The target is a LysR substrate-binding domain protein from Sutterella: MLNLQQMKTFLAVIKCGSFTRAAHELNLTQPAVSGHIAALEEEFGMPLFNRTGRKVVLTDAGEILMRGARDIFYRVDDLKRELADLRALRGGMIRIGASKIVGVYMLPKIMMAFRDEFPDIELQISIHSAHTIVAQVEDNAYDLAIVGEGEQIASRNVGTKVIGEDEFVLVASPSHPLVQTPLVTVEELSNEPFILSGRLTASLISLTAQLADIGLNLKSSIEMDEAGAIKRAVEEGAGLAIISRSVVERELEQGRLCELRLDAPPFKRNILMLWRHDRRFSKNTEAFMRFLQKAFAENSKTF

The starting design is a 66-residue minibinder: MWLSIIEVVNIILRLGYEKLEILNPDEDSPDQVVAVERPDGQRVLAIRRNGRWRFADLDERPIDLS

Predicted complex (target, then binder):
């Protein structure tokens, strides 16, 4: 009969990459950890780790058991949450992952409106890169996640739905000479310094895909990896940026930044809702999903 | 050869690469390995090391797209 404690030990050895470190994490002795692995190997009649050195390396049987054990523990966690929700008549929680622009500039107003309507539900929000959020959805870390589209999402265990759009705008300091130009040409734009992320991000690539046909060739840049820093540098006149409207909405309203008009179609990308495909949604999560979809359906200015 | 981010962006714009897959998942690393793909399915790597970039084929052999 499969032993859940032994399988938990097996997954800990994989995570830590070491029997000794796994023992420390589990508050067990190293012989106890080795005993758990030996018991699993005896039950299946197959080694789970290769004995080729001091490194932890899985056999084919080990790979199969790793995937199966992860799925089992994800289902155990989901079962515990279902029972906890049944016991909690009016409360509970929702674990939400969000990409950086979404989490910092779009979600806060939405989640305050949700909490006004559902004050007894706890929201736990984690903000990371879209890439990290997708990986964590695959690992069952969230009830729901929201990201901007750009990176290809592996469809193996991740469900997706488009819920809205993110608009990107070309911004400058109010003192920039191009503010006086009714319609900025690609040549004028190409002569200006741009402030860019030093990383290829999902939003950067999505943007370049939309700009490819107009012949844009950028000159000189400053590398900044954070949207809030980028908008502050533009305010100080360090260069131009193409950035989500949600990041700069207040600065545009206050006249601290100006939007430049470029002879090009609007720069847009989808906003995606993500979930682990095989999980059941709690009633709390379903309520948040409906609220979120309604908020994004009322367009970008609701942020 | 090694490129700045702006040279990489200009090459991506000129050659029409429009999809990406991040291949090194460590968010805290200063390095990056990203596959970029054209609409016709052609793929290359953009590799960041020590704050500078290069393109490579899928076997990580350097290529010059400038």
């Amino acid at each position: 009969m499969l032993n859940l404690q032994q399988m938990k030990t097996f997954l800990a050895v994989i995570k830590c990459g070491s029997f000794t470190r796994a023992a420390h994490e589990l508050n067990l002795t190293q012989p106890a950890v080795s005993g758990h692995i030996a018991a699993l190997e005896e039950e299946f009649g197959m080694p789970l780790f290769n004995r080729t050195g001091r490194k932890v390396v899985l056999t084919d049987a080990g790979e199969i058991l790793m995937r199966g054990a992860r799925d089992i523990f994800y289902r155990v966690d989901d079962l515990k949450r279902e029972l906890a929700d049944l016991r909690a008549l009016r409360g509970g929680m929702i674990r939400i992952g969000a990409s950086k622009i979404v989490g910092v500039y779009m979600l806060p107003k939405i989640m305050m409106a949700f909490r006004d309507e559902f004050p007894d539900i706890e929201l736990q929000i984690s903000i990371h890169s879209a890439h990290t959020i997708v990986a964590q959805v695959e690992d069952n870390a969230y009830d729901l996640a929201i990201v901007g589209e750009g990176e290809q999402i592996a469809s193996r265990n991740v469900g997706t739905k488009v819920i809205g759009e993110d608009e990107f705008v070309l911004v400058a300091s109010p003192s920039h000479p191009l503010v006086q130009t009714p319609l900025v040409t690609v040549e004028e734009l190409s002569n200006e310094p741009f402030i860019l992320s030093g990383r290829l991000t999902a939003s950067l690539i999505s943007l370049t895909a939309q700009l490819a046909d107009i012949g844009l060739n950028l000159k000189s840049s400053i590398e900044m990896d954070e949207a809030g820093a980028i908008k502050r540098a533009v305010e100080e006149g360090a260069g131009l940026a193409i950035i989500s409207r949600s990041v700069v909405e207040r600065e545009l309203e206050q006249g601290r930044l100006c939007e430049l008009r470029l002879d090009a179609p609007p720069f847009k990308r989808n906003i995606l809702m993500l979930w682990r495909h095989d999980r059941r949604f709690s009633k709390n999560t379903e309520a948040f999903m409906r609220f979120l979809q309604k908020a994004f359906a009322e367009n970008s200015k609701t942020f | 050869m090694w490129l700045s981010i702006i040279e990489v962006v200009n090459i991506i714009l000129r050659l029409g690469y429009e999809k990406l897959e991040i291949l090194n998942p460590d968010e805290d690393s200063p390095d990056q390995v990203v596959a970029v793909e054209r609409p016709d399915g052609q793929r290359v790597l953009a590799i960041r090391r020590n704050g500078r970039w290069r393109f490579a084929d899928l076997d990580e052999r350097p290529i010059d797209l400038s």

The site centers on the target's stretch from Leu196 to Ala209, which runs from a strand through a loop into a helix. It also takes in His128 to Thr132 and the acidic Glu223 and Asp225. The binder meets it with a helix, several strands and a loop. All structures and binding effects here are computed, not measured in a lab. Each mutant is compared with the template, the best design so far.

Could K19Q+P25Y+A46I+R48Q give the binder a tighter hold? No, the predicted hold stays similar, and the template stands. The binder's larger Tyr25 reaches the target's Ser129, His131 and Arg199, and its Ile46 settles against Leu200. Gln48 keeps a hydrogen bond to the target's Gly198 backbone but, being uncharged, gives up the salt bridge with Glu223. Gains and losses may cancel.

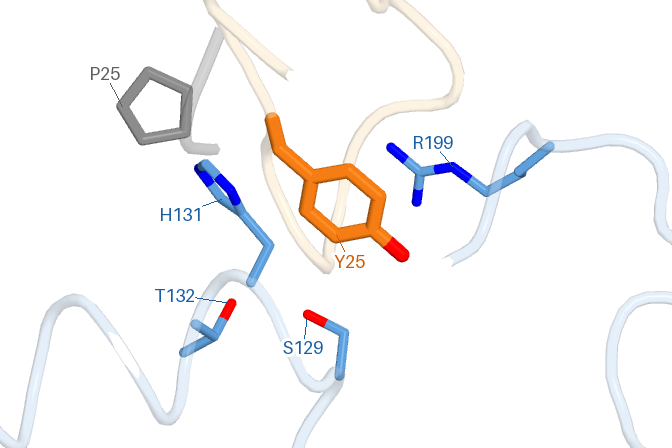
P25Y near the target's Ser129, His131 and Arg199, with the old side chain gray, the new one orange and target residues blue. Each close-up shows one of several predicted models, with close polar atoms joined by dashes; the discussion ignores those that don't recur across predictions.

Does Q32E improve binding, or is it a liability? It improves predicted binding and becomes the template. The local contacts don't explain why: the binder's strand residue Gln32 hydrogen-bonded to the target's Leu200 backbone, while Glu32 only grazes Arg199 and Leu200. A negative charge near that arginine may help, as may new contacts from the binder's helix residues Val9 and Leu13 to the target's Ile205.

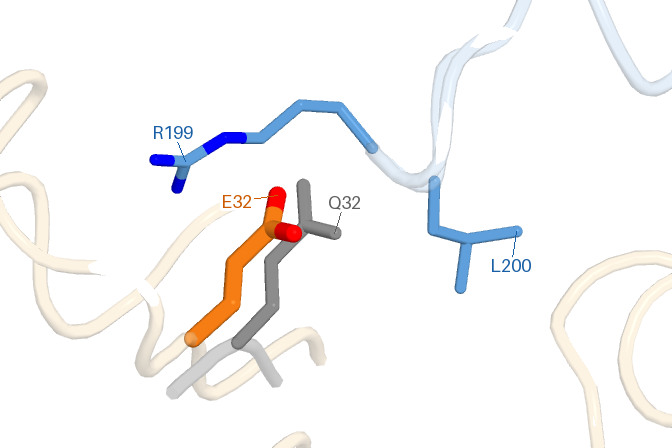
Q32E beside the target's Arg199 and Leu200.

Does the I5L+I6V+L20K mutant gain or lose affinity? It loses predicted affinity and is set aside. In the binder's helix, Leu5 lacks isoleucine's contact with the target's Leu204 and its backbone hydrogen bond to Glu223, and the shorter Val6 hardly reaches Leu196 and Leu218. On the first strand, charged Lys20 abandons the target's Leu200, Thr201 and Ile205. All three changes thin out nonpolar packing, a likely cause.

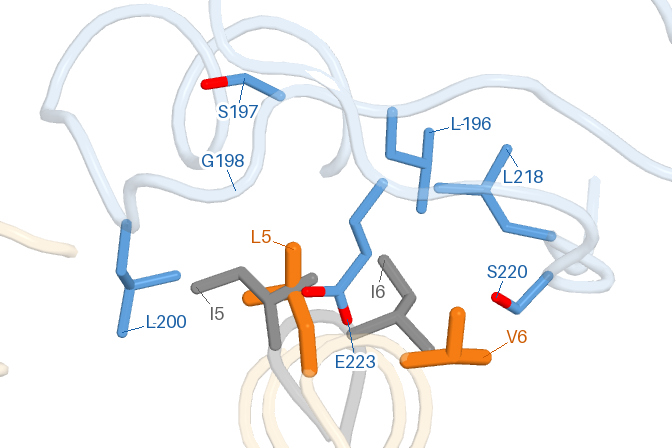
I5L and I6V with the target's Leu196, Leu200, Leu218 and Glu223.

Does E27Q+V34Y+R48Y leave affinity intact? No, predicted affinity drops sharply, and the template stays. The binder's loop residue 27 loses its hydrogen bonds to the target's His128 and Ser129, and Tyr34 loses valine's contact with Leu200. Tyr48 rests against the target's Arg199 but cannot replace the salt bridge that arginine makes with Asp225 in this template. The whole binder shifts, perhaps because the bulky rings fit poorly.

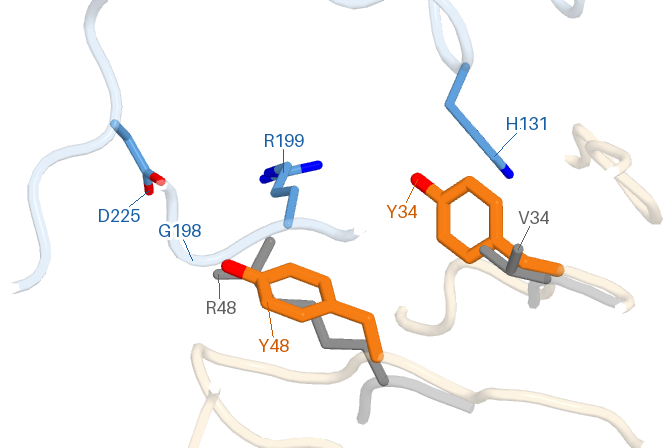
R48Y and V34Y near the target's Gly198, Arg199 and Asp225, with the old binder overlaid on the new pose.

Could L20H+I22L+E27Q+E32Q tighten the hold? No, the modelled hold is looser, so these changes are dropped. The binder's His20 keeps only the target's Ile205 among leucine's partners, while Leu22 still meets His131. Gln27 again loses the hydrogen bonds to the target's His128 and Ser129, and Gln32 undoes the earlier successful change. Removing both negative charges plausibly contributes.

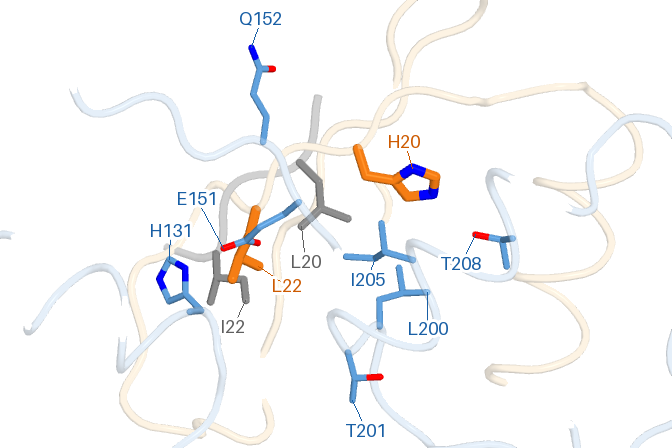
L20H and I22L with the target's His131, Leu200, Thr201 and Ile205.

Is I5F+I12M+P30Q a help or a liability? Neither: it is predicted to be neutral, and the template is unchanged. The binder's Phe5 spreads its ring over more of the target, adding Leu196 and Arg199, but lacks the backbone hydrogen bond to Glu223. Met12 trades the target's Leu200 for Thr208, and the binder's Val9 loses its contacts with Leu204, Ile205 and Thr208. The larger side chains seem to redistribute packing without improving it.

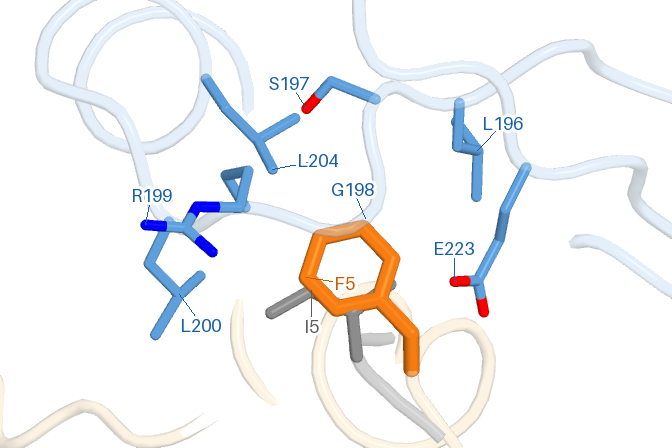
I5F among the target's Leu196, Gly198, Leu200, Leu204 and Glu223.

Does affinity rise or fall with L15H+K19I+E21D+E27D? It rises in the prediction, making this the template. On the binder's first strand, Lys19 had no lasting contact, whereas nonpolar Ile19 lies across the target's Leu200, Thr201, Ala202 and Ile205. The shorter Asp27 keeps glutamate's hydrogen bonds and adds others to the target's Ser129 and Thr132 side chains. The binder's Glu32 also forms a salt bridge with Arg199. His15 and Asp21 make no stable contact, so positions 19 and 27 are the likelier contributors, though neither is tested alone.

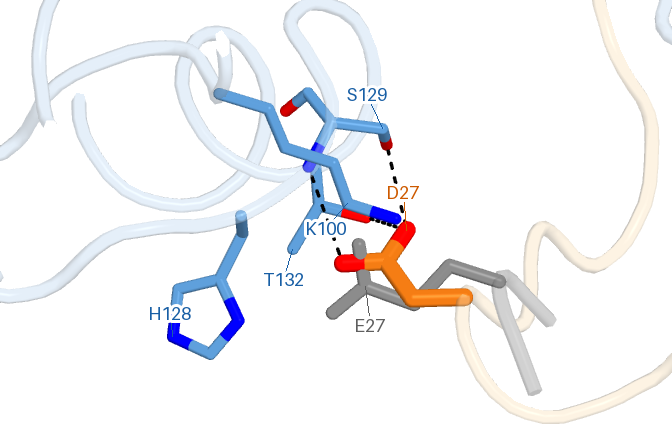
E27D beside the target's His128, Ser129 and Thr132.

Does affinity survive I5L+V8T+N10E+I12S? No, predicted affinity falls steeply, and the mutant is discarded. It has no reliably modelled position on the target, so its contacts cannot be read. In the template, the binder's Ile5, Val8 and Ile12 all touch the target's Leu200, and Ile12 also meets Ile205. Polar threonine and serine probably spoil this greasy helix face.

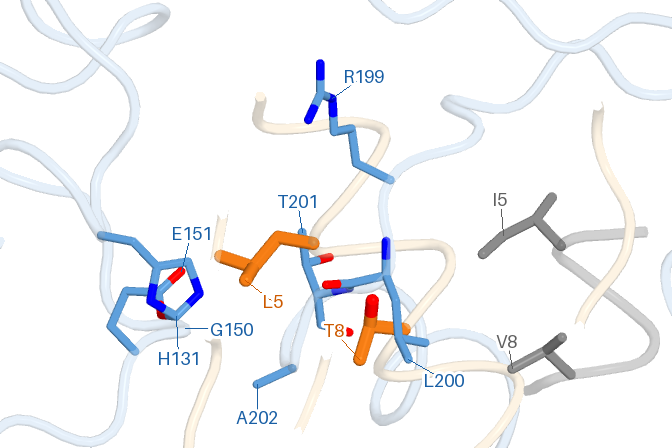
I5L and V8T near the target's Arg199, Leu200 and Thr201, with the mutant overlaid on the earlier design's pose.

Could S4P give a firmer grip? No, the computed grip stays similar, and the binder keeps Ser4. This residue sits just ahead of the binder's helix, where proline is often tolerated, and both side chains merely brush the target's Glu223.

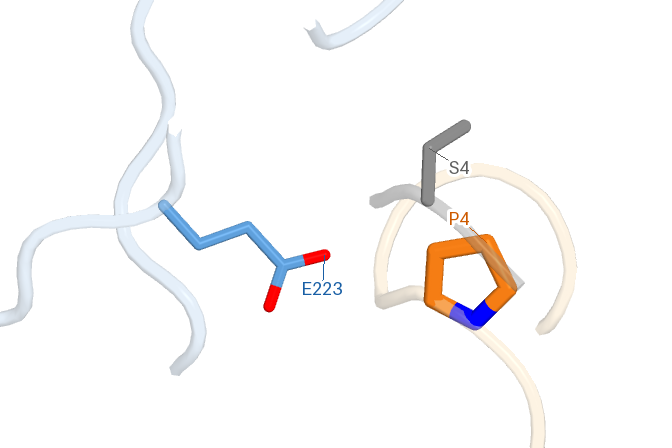
S4P next to the target's Glu223.

Does I19K+I22V+D27E improve binding or hinder it? It hinders predicted binding and is not kept. The binder's Lys19 leaves the patch around the target's Leu200 and Ile205, while Val22 still touches His131. Glu27 gains a salt bridge with the target's Lys100 but loses hydrogen bonds to the His128 and Ser129 side chains. The binder's Glu32 also loses its bridge to Arg199. The new ion pair apparently cannot cover these losses.

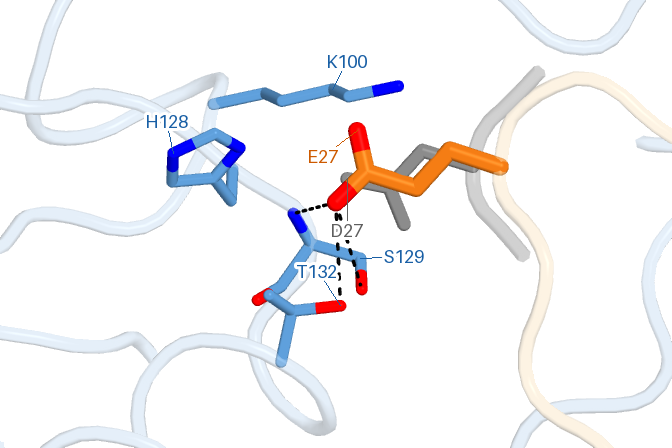
D27E with the target's Lys100, His128, Ser129 and Thr132.

Does the D26N mutant gain or lose affinity? It is predicted to lose affinity, so Asp26 stays. Contacts say little here, since both versions of this binder loop residue only skim the target's Arg199, with asparagine also brushing Thr132. The negative charge may attract the arginine from a distance or help shape the loop.

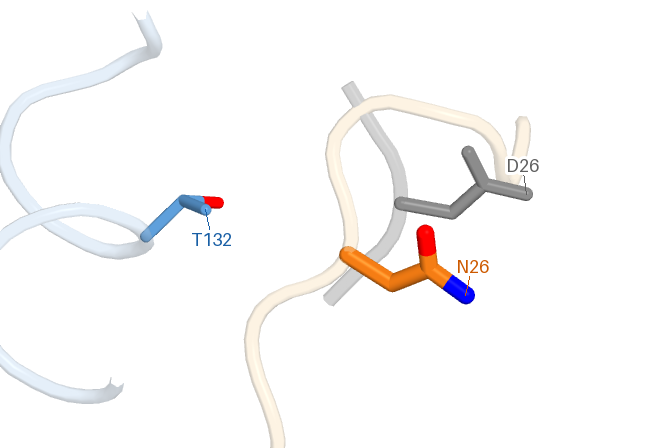
D26N near the target's Thr132.

Does I22V+V36L+P39A leave affinity intact? Better than that: predicted affinity increases, and this becomes the template. The binder's Val22 meets the target's His131 just as isoleucine did, while its strand residue 36 and loop residue 39 stay off the interface. The contacts do not account for the gain, which might come from the binder's own fold.

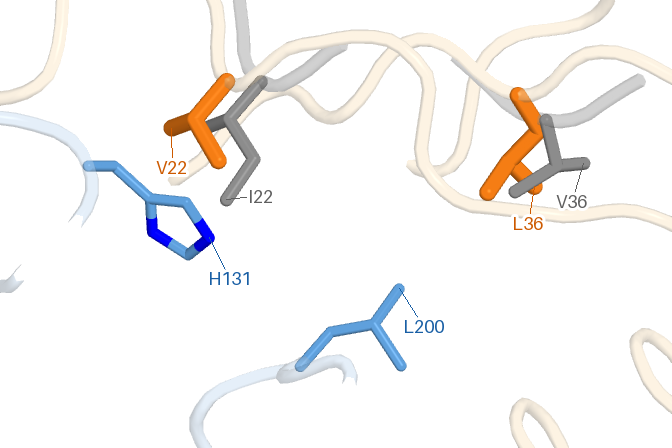
I22V and V36L with the target's His131 and Leu200.

Could E18T+I19K+E32Q+A35L strengthen the hold? No, the predicted hold is far looser, and the template stands. The binder's Lys19 again gives up isoleucine's packing, and Gln32 swaps the salt bridge with the target's Arg199 for a hydrogen bond to the Leu200 backbone. Its helix also loses contacts at Val8 and Val9. Thr18 and Leu35 make no lasting contact, which points to the two reversions as likely causes.

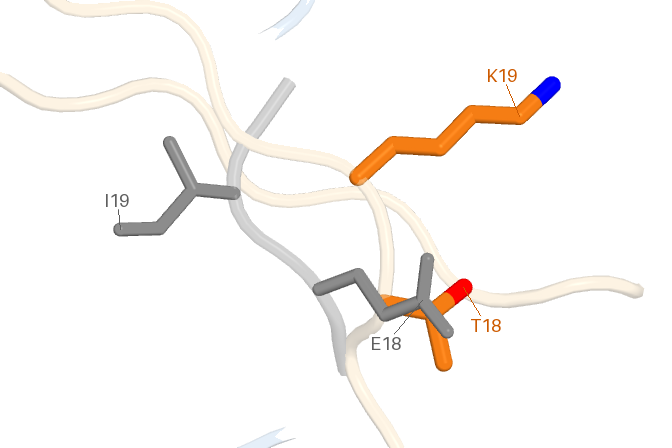
I19K and E18T, with the old binder overlaid on the new pose and no target residue close enough to draw.

Is I19P+D21E+D27E+R54Q an improvement or a liability? It is a predicted liability and is left behind. The binder's Pro19 keeps the target's Ala202 and Ile205 but loses Leu200 and Thr201, and proline generally suits strands poorly. Asp21 has a salt bridge with the target's Arg156 in this template, which Glu21 fails to keep, and Glu27 loses His128. The shorter acids seem to fit better, though the changes come together.

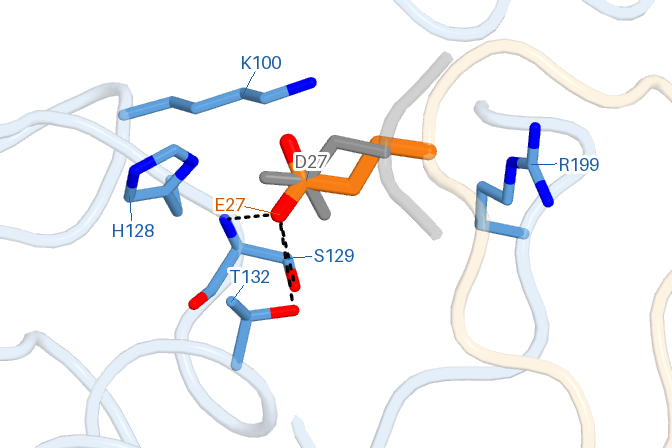
D27E among the target's His128, Ser129, Thr132 and Arg199.

The best design carries L15H+K19I+E21D+I22V+E27D+Q32E+V36L+P39A. Its predicted binding is far better than the starting design's, and its interface is modelled with confidence.

Its sequence is: MWLSIIEVVNIILRHGYEILDVLNPDDDSPDEVVALERADGQRVLAIRRNGRWRFADLDERPIDLS

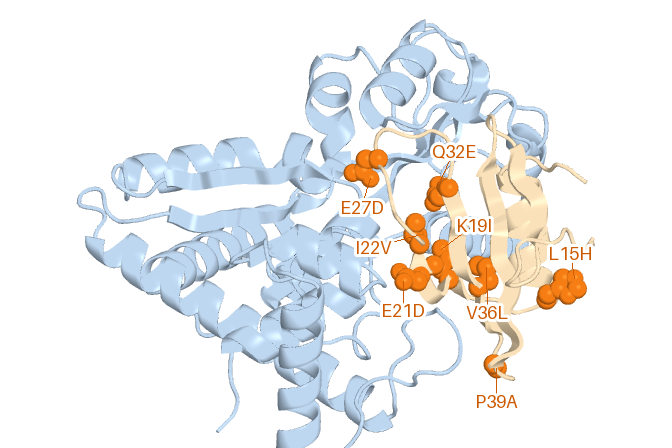
The final complex, with the target pale blue, the binder pale orange and side chains that differ from the start as orange spheres.

For this target, the predictions favor nonpolar side chains over Leu200, Leu204 and Ile205. The binder supplies Ile5, Val8, Val9, Ile12 and Leu13 from its helix, and Ile19, Val34 and Trp53 from its strands. Its Ile6 extends the packing to the target's Leu196 and Leu218, and its Val22 covers His131.

Around that patch, the predictions favor well-placed acids on the binder: Asp27 for hydrogen bonds to the target's His128, Ser129 and Thr132, Glu32 and Asp26 near Arg199, and Asp21 opposite Arg156. The binder's Arg48 pairs with the target's Asp225, although one mutant loses this arginine without a net predicted cost.

The clearest single-change lessons are to keep the negative charges at binder positions 26 and 32. Combined changes also argue against polar residues at 8, 12 and 20, lysine or proline at 19, glutamine or glutamate in place of Asp27, and tyrosines at 34 and 48.